The target was a DUF1127 domain-containing protein from Rhodobacterales.

Target sequence: MAYANDIRTVAPASTGSFGGVFKTVAERYARYRVYRETVAELSGLSDRDLSDLGLSRASIRAVAHTAAYGG

Starting antibody Fv, numbered sequentially along each chain: VH: QVQLVQSGAEVKKPGSSVKVSCKASGGTMGDYSSHWVRQAPGQGLEWIGRIIYFDDTTNYNQKFKGRATITADKSTSTAYMELSSLRSEDTAVYYCARIELLKGLALAYWGQGTLVTVSS VL: QIQLTQSPSSLSASVGDRVTITCSASSSVSLFYWYQQKPGKAPKAWIYYGSKLASGVPSRFSGSGSGTDYTLTISSLQPEDFATYYCQQTKNRLLTFGGGTKVEIK

Here is the predicted structure of the unmutated complex.
Amino acid sequence: MAYANDIRTVAPASTGSFGGVFKTVAERYARYRVYRETVAELSGLSDRDLSDLGLSRASIRAVAHTAAYGG
Amino acid sequence: QVQLVQSGAEVKKPGSSVKVSCKASGGTMGDYSSHWVRQAPGQGLEWIGRIIYFDDTTNYNQKFKGRATITADKSTSTAYMELSSLRSEDTAVYYCARIELLKGLALAYWGQGTLVTVSS
Amino acid sequence: QIQLTQSPSSLSASVGDRVTITCSASSSVSLFYWYQQKPGKAPKAWIYYGSKLASGVPSRFSGSGSGTDYTLTISSLQPEDFATYYCQQTKNRLLTFGGGTKVEIK
Repeated sequence: MAYANDIRTVAPASTGSFGGVFKTVAERYARYRVYRETVAELSGLSDRDLSDLGLSRASIRAVAHTAAYGG
Repeated sequence: QVQLVQSGAEVKKPGSSVKVSCKASGGTMGDYSSHWVRQAPGQGLEWIGRIIYFDDTTNYNQKFKGRATITADKSTSTAYMELSSLRSEDTAVYYCARIELLKGLALAYWGQGTLVTVSS
Repeated sequence: QIQLTQSPSSLSASVGDRVTITCSASSSVSLFYWYQQKPGKAPKAWIYYGSKLASGVPSRFSGSGSGTDYTLTISSLQPEDFATYYCQQTKNRLLTFGGGTKVEIK
């Protein structure tokens, strides 16, 4: 990681404040947590339950990604 | 918190069609599918069909197959249900509902309902 | 396809009574839920997977059963439990509701 040091970002070109970056990071983390929890929830279902919902085990990550990020 | 807001009440003549909209307001996470359920006056809940947001796959109660069409517009967070060839027995409150993946895959969010009255 | 038969269709009971509502499926189901609906309001998810209470549901409610026979029980009926309760299942991408059980408080 270069440096940064530097995350206090001595020289960032960004217009965001440190508080703004933290808010954006918090929002990204919340969506990632939804993704992970959704993968876990769907992974715990039987193949039959997934099929009954119109899903497959192969589609779990794609469905979870859409739920967390696709709106 | 997520709210589902439906279009207003409608009065229709037999043989016509109605299209009800359902817009999600507020941030939504964990959304999987949009469902439509109706309730005739004094009667129970009756599932019409659903659309899965991931691939736009639709499934319908056989009773409504051929008459009901469910669609979604992701850019406006709005789902639609159109019912054609209306009859007096289609008079009901029409609800939209969503399955939330993190709440046990139940119909966790419901709209306020749209009264559709079919009369001559 | 799957039919859900709720029993009874209505009941009247006193505060403090134990209330039992049954739901029978025409074939075995596993994705099974209960909803509570009060007059003029949309239904609320109440019990998930036949037995897990939704957030905020009082512990006097319980759900049991599997396969074709499911039960919702209220151990000590309270005035705020006046509502209609619906069972619901998902199988083969289709959903079915039971006919409902209206619970009235004397």

All structures and effects on binding described here are a prediction model's presumably reasonable guesses, and none was measured.

## Trial 1

The starting design, which served as the first reference, received isoleucine in place of heavy-chain Leu105 and glutamine in place of light-chain Leu31. Both leucines had rested against target Leu53, the former also touching Leu45 and the latter Asp49. The variant was predicted to bind worse and was set aside. It could not be placed reliably on the target, so no contacts explained the loss, and neither substitution could be singled out.

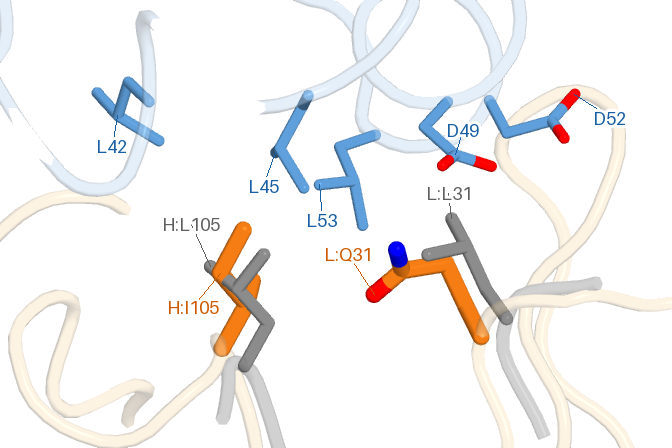
Light-chain Leu31 to glutamine and heavy-chain Leu105 to isoleucine near target Leu45, Asp49 and Leu53, with old side chains gray, new ones orange and target residues blue. Only one of the repeated predictions is pictured each time, with dashes for its possible hydrogen bonds; only those that persist from model to model count as bonds in the text.

## Trial 2

Asparagine was tried in place of light-chain Arg93, which had formed a backbone-to-backbone hydrogen bond with target Asp52 and packed against Gly54. Predicted binding worsened, and arginine stayed. Asparagine kept the bond but not the packing, and heavy-chain contacts with target Arg31, Ala62 and Ala67 disappeared, suggesting a shift across the wider interface.

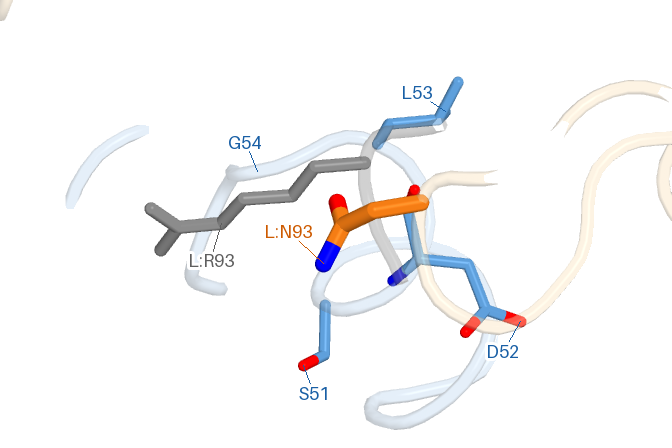
Light-chain Arg93 to asparagine, beside target Asp52 and Gly54.

## Trial 3

The heavy chain received tryptophan in place of Asp31, leucine in place of Tyr32, glutamine in place of Ile99 and glutamate in place of Lys103. Tyr32 had hydrogen-bonded to the backbone of target Leu53 and touched Leu55 and Val63. Asp31 had grazed target Ala67, while the other two had no stable contact.

This combination was predicted to bind better and became the reference. Leucine retained only the contact with target Leu55, tryptophan grazed Ala67, glutamine brushed Leu53 and glutamate remained unengaged. Elsewhere, light-chain Tyr49 gained packing against target Leu45, and heavy-chain Met29 lost target Arg31. These changes did not clearly explain the gain.

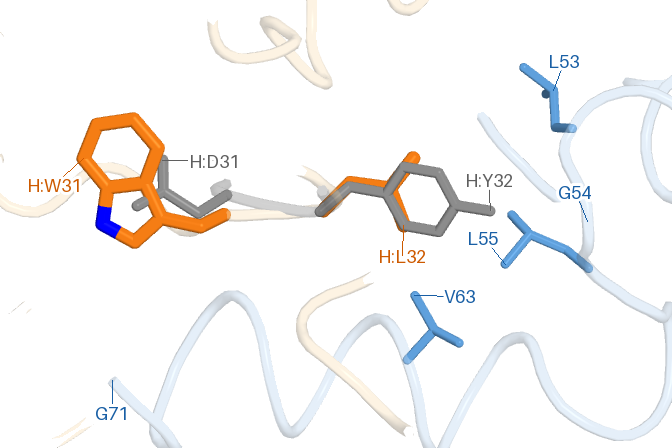
Heavy-chain Tyr32 to leucine and Asp31 to tryptophan, with target Leu53, Leu55 and Val63.

## Trial 4

Methionine was put in place of light-chain Tyr49, which had hydrogen-bonded to target Glu41 and lain against Leu45. Predicted binding was essentially unchanged, and the reference stood. Methionine lost the bond and only skimmed Leu45, implying that the tyrosine's contacts were dispensable.

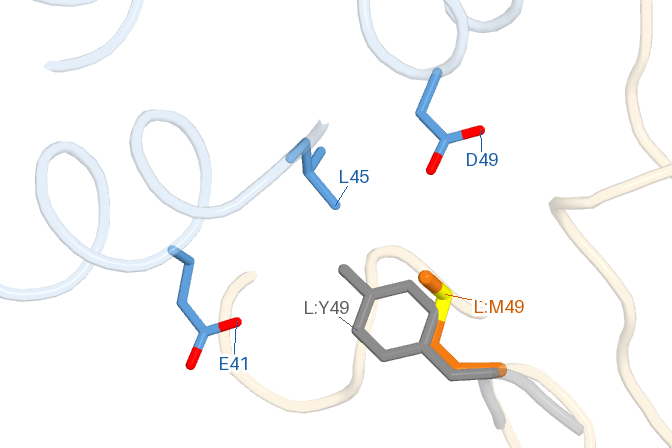
Light-chain Tyr49 to methionine, near target Glu41 and Leu45.

## Trial 5

The light chain took glutamate in place of Asn92 and threonine in place of Arg93. Both old residues had bonded to target Asp52 through their backbones, and the arginine had also touched Gly54. Predicted to bind better, this variant became the reference. Both hydrogen bonds survived, the Gly54 contact went, and glutamate formed a salt bridge with target Arg48. A more negative loop plausibly suited that arginine, although neither substitution was tested alone.

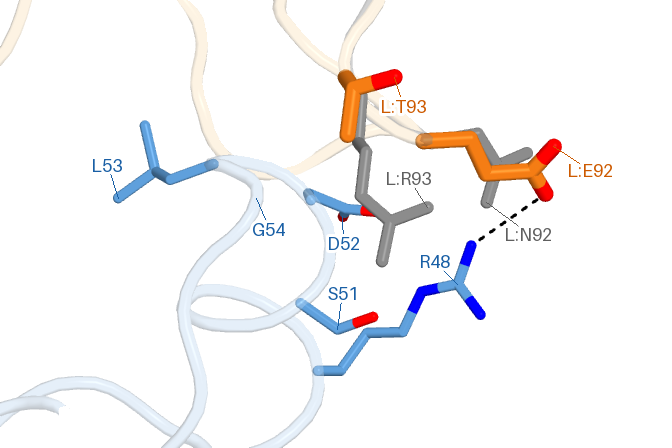
Light-chain Asn92 to glutamate and Arg93 to threonine, with target Arg48, Asp52 and Gly54.

## Trial 6

Serine in place of heavy-chain Gly26 was paired with asparagine in place of heavy-chain Phe54. The glycine had made no lasting contact, whereas the ring had covered target Ala62 and Val63. The pair was predicted to bind about as well as the reference and was not kept. Serine stayed unengaged, while asparagine packed against target Val63 and Thr66 and hydrogen-bonded to Thr66 and the Ala62 backbone. These polar contacts may have compensated for the missing ring.

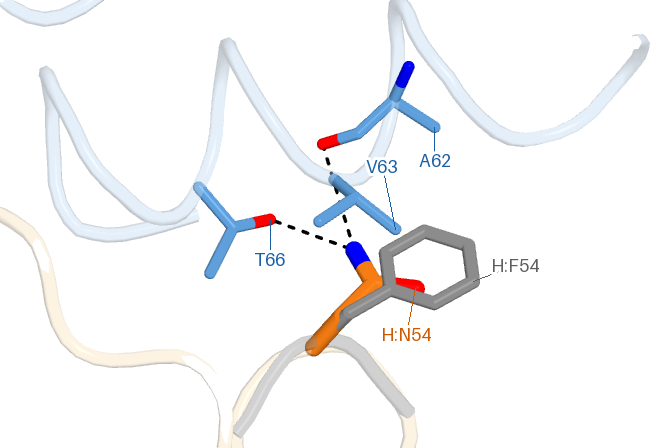
Heavy-chain Phe54 to asparagine, beside target Ala62, Val63 and Thr66.

## Trial 7

Glycine was introduced in place of light-chain Lys91, which had leaned on target Asp52 near the like-charged Arg48. Predicted binding held level, so lysine remained. Glycine scarcely reached Asp52, but light-chain Ser28 gained a backbone hydrogen bond to target Arg48, and heavy-chain Leu32 met target Leu53. Reduced repulsion and new contacts may have balanced the lost packing.

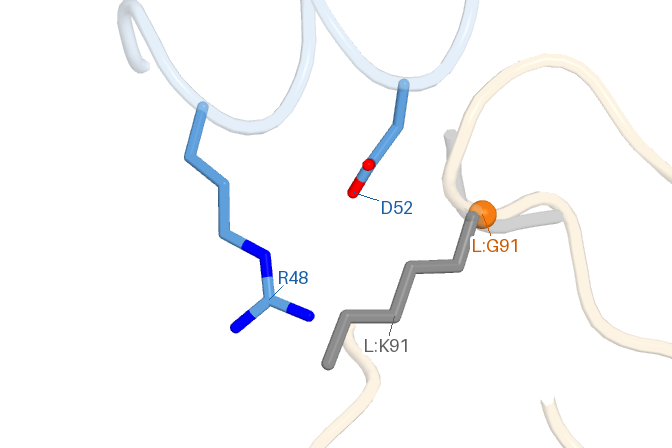
Light-chain Lys91 to glycine, near target Arg48 and Asp52.

## Trial 8

Lysine was tested in place of light-chain Leu31, which had packed against target Asp49 and Leu53. The variant was predicted to bind worse and was dropped. Lysine still touched Asp49 and formed a salt bridge with it, but lost Leu53, while light-chain Lys91 lost its packing on target Asp52. The charge pair apparently did not repay the lost packing.

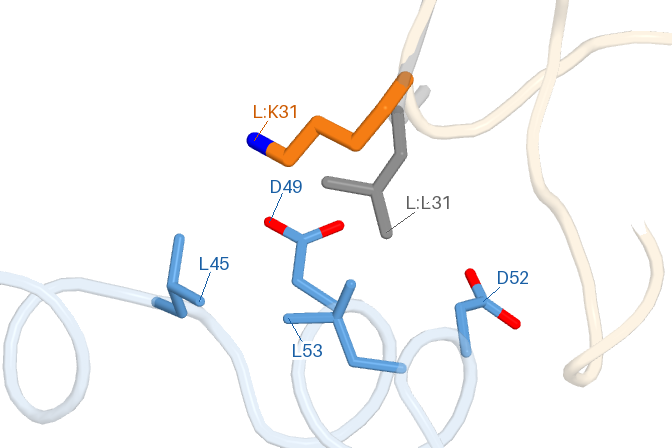
Light-chain Leu31 to lysine, with target Asp49, Asp52 and Leu53.

## Trial 9

Isoleucine in place of light-chain Leu31 altered the same contact with target Asp49 and Leu53. Binding was predicted to be worse, and leucine was retained. Isoleucine touched both partners, so the contacts did not explain the decline. Its branching closer to the backbone may have fitted less comfortably.

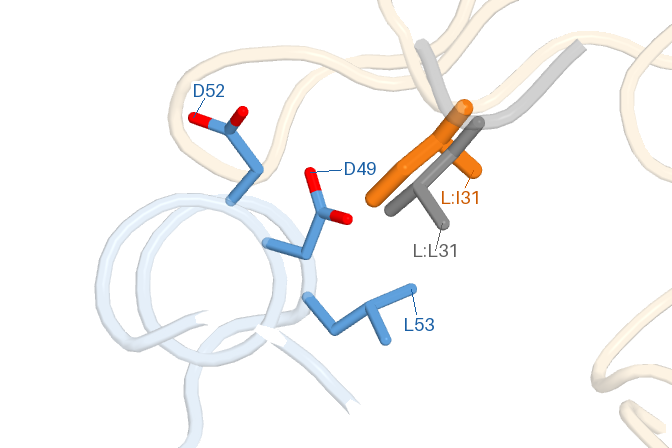
Light-chain Leu31 to isoleucine, beside target Asp49 and Leu53.

## Trial 10

Alanine went in place of heavy-chain Leu105, which in this reference had only brushed target Leu42, Leu45 and Leu53. The result was predicted to bind much as before, leaving the reference unchanged. Alanine packed against Leu53, suggesting that a large side chain was unnecessary here.

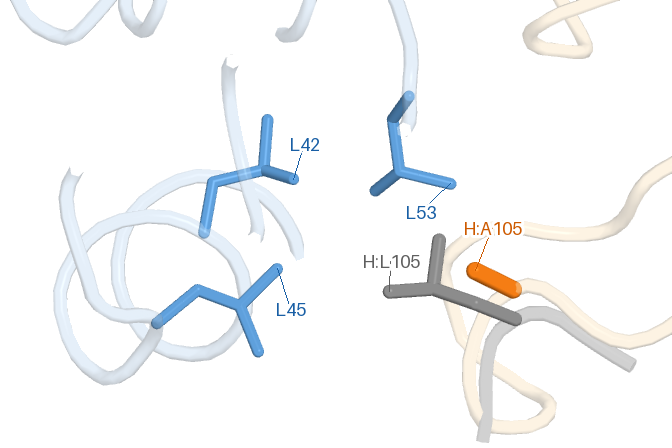
Heavy-chain Leu105 to alanine, with target Leu42, Leu45 and Leu53.

## Trial 11

Glycine was put in place of light-chain Thr93, whose backbone had bonded to that of target Asp52. The prediction was for worse binding, and threonine stayed. The bond persisted, but heavy-chain Tyr53 and Leu101 lost their packing against target Thr66 and Leu42, respectively. Glycine's flexibility may have made the loop costlier to hold in its bound shape.

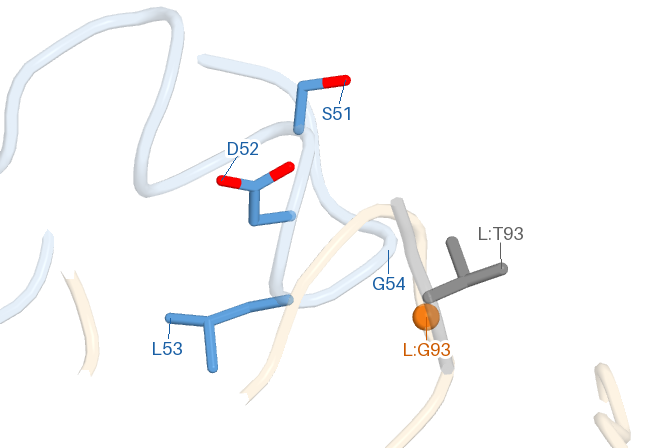
Light-chain Thr93 to glycine, near target Asp52 and Gly54.

## Trial 12

The heavy chain received tyrosine in place of Gly26, leucine in place of Met29, valine in place of Ile52 and isoleucine in place of Leu102. Gly26 had lacked a steady partner, Met29 had grazed target Ala67, Ile52 had brushed target Leu53 and Gly54, and Leu102 had packed against target Val34 and Glu37.

No appreciable change in binding was predicted, and the set was not adopted. Tyrosine and leucine both reached target Arg8, with leucine also touching Arg31, Val34 and Ala68. Isoleucine met target Met1, Glu37 and Thr38. However, valine made no stable contact and heavy-chain Leu32 lost target Leu55, so gains and losses may have cancelled.

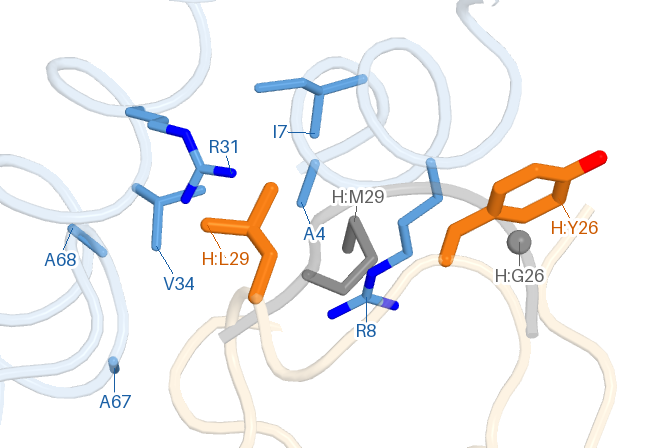
Heavy-chain Met29 to leucine and Gly26 to tyrosine, with target Arg8, Arg31, Val34 and Ala68.

## Trial 13

Arginine was introduced in place of heavy-chain Phe54, light-chain Glu92 and light-chain Thr93, together with valine in place of heavy-chain Leu102. The phenylalanine had touched target Ala62 and Val63, and the leucine Val34 and Glu37. Both light-chain residues had bonded to target Asp52, with the glutamate also pairing with Arg48.

This variant was predicted to bind far worse and was discarded. Both heavy-chain replacements made only glancing contacts. Light-chain Arg92 kept its backbone bond but lost the salt bridge, while Arg93 touched target Asp52 and bonded instead to the Ser51 backbone. Poorer packing and positive charge near target Arg48 probably both contributed.

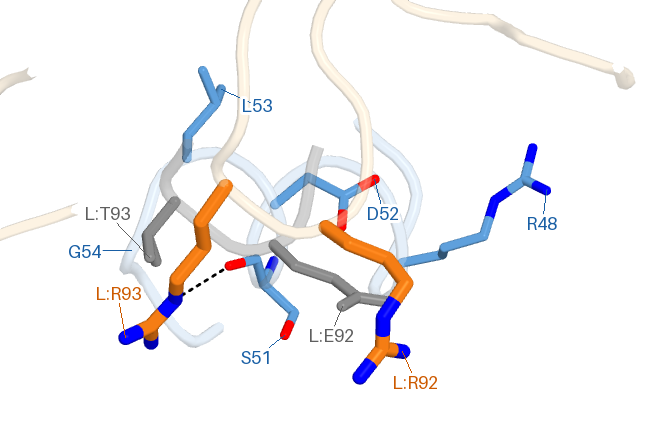
Light-chain Glu92 and Thr93 to arginine, near target Arg48, Ser51 and Asp52.

## Trial 14

Methionine in place of heavy-chain Leu101 accompanied arginine in place of light-chain Leu31. The first leucine had touched target Thr38 and Leu42, the second Asp49 and Leu53. Predicted binding was much worse, and the reference stood. Methionine preserved both contacts, whereas arginine traded its packing for a salt bridge with Asp49. The resemblance to lysine in trial 8 made arginine the likelier cause, though its effect was not isolated.

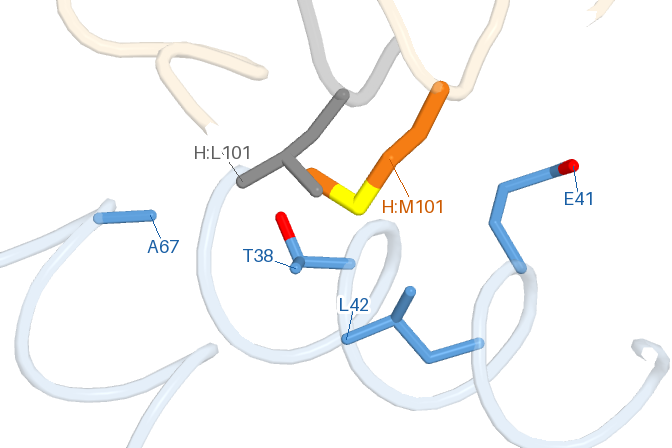
Heavy-chain Leu101 to methionine, beside target Thr38 and Leu42.

## Trial 15

Alanine was tried in place of heavy-chain Trp31, which had only skimmed target Ala67. The variant was predicted to bind better and became the reference. Alanine touched Ala67 just as lightly, while heavy-chain Leu101 gained target Val63 and heavy-chain Tyr53 lost target Thr66. Removing a bulky, largely idle ring may have let neighbouring loops settle more favorably.

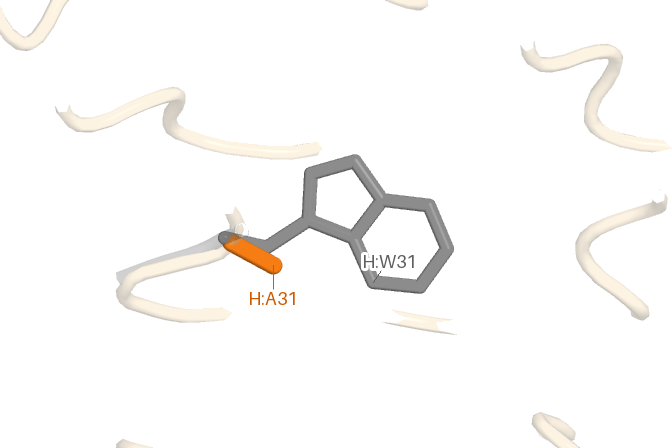
Heavy-chain Trp31 to alanine.

## The final design and the target's preferences

The variant from trial 15 was the best overall and was predicted to bind far better than the start, with a confidently modelled interface. It carried heavy-chain Ala31, Leu32, Gln99 and Glu103, and light-chain Glu92 and Thr93.

Final sequence: VH: QVQLVQSGAEVKKPGSSVKVSCKASGGTMGALSSHWVRQAPGQGLEWIGRIIYFDDTTNYNQKFKGRATITADKSTSTAYMELSSLRSEDTAVYYCARQELLEGLALAYWGQGTLVTVSS VL: QIQLTQSPSSLSASVGDRVTITCSASSSVSLFYWYQQKPGKAPKAWIYYGSKLASGVPSRFSGSGSGTDYTLTISSLQPEDFATYYCQQTKETLLTFGGGTKVEIK

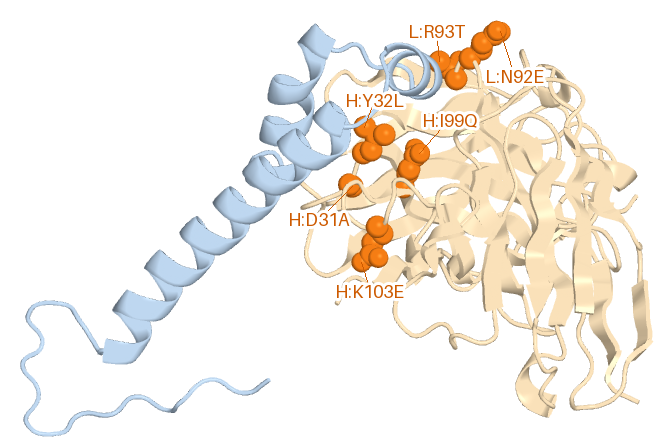
The final complex, with the target pale blue, the binder pale orange and side chains differing from the start as orange spheres.

The predictions favored a largely hydrophobic heavy-chain surface. Leu101 lay against target Thr38, Leu42 and Val63, Met29 and Leu102 shared target Val34, Leu32 met target Leu55, and Phe54 covered target Ala62, Val63 and Thr66. Heavy-chain position 31 did better with alanine than tryptophan. Heavy-chain positions 54 and 105 tolerated asparagine and alanine, respectively, as light-chain positions 49 and 91 tolerated methionine and glycine.

Around target residues 48 to 53, the predictions favored leucine at light-chain position 31, packed against target Asp49 and Leu53, which also accepted hydrogen bonds from light-chain Ser30 and heavy-chain Arg50, respectively. They preferred glutamate with threonine at light-chain positions 92 and 93, whose backbones held target Asp52, although the salt bridge to Arg48 was not evident in the final model. The choices to avoid were isoleucine or a positive side chain at light-chain position 31, even one forming a salt bridge, glycine or asparagine at light-chain position 93, and probably added positive charge facing target Arg48.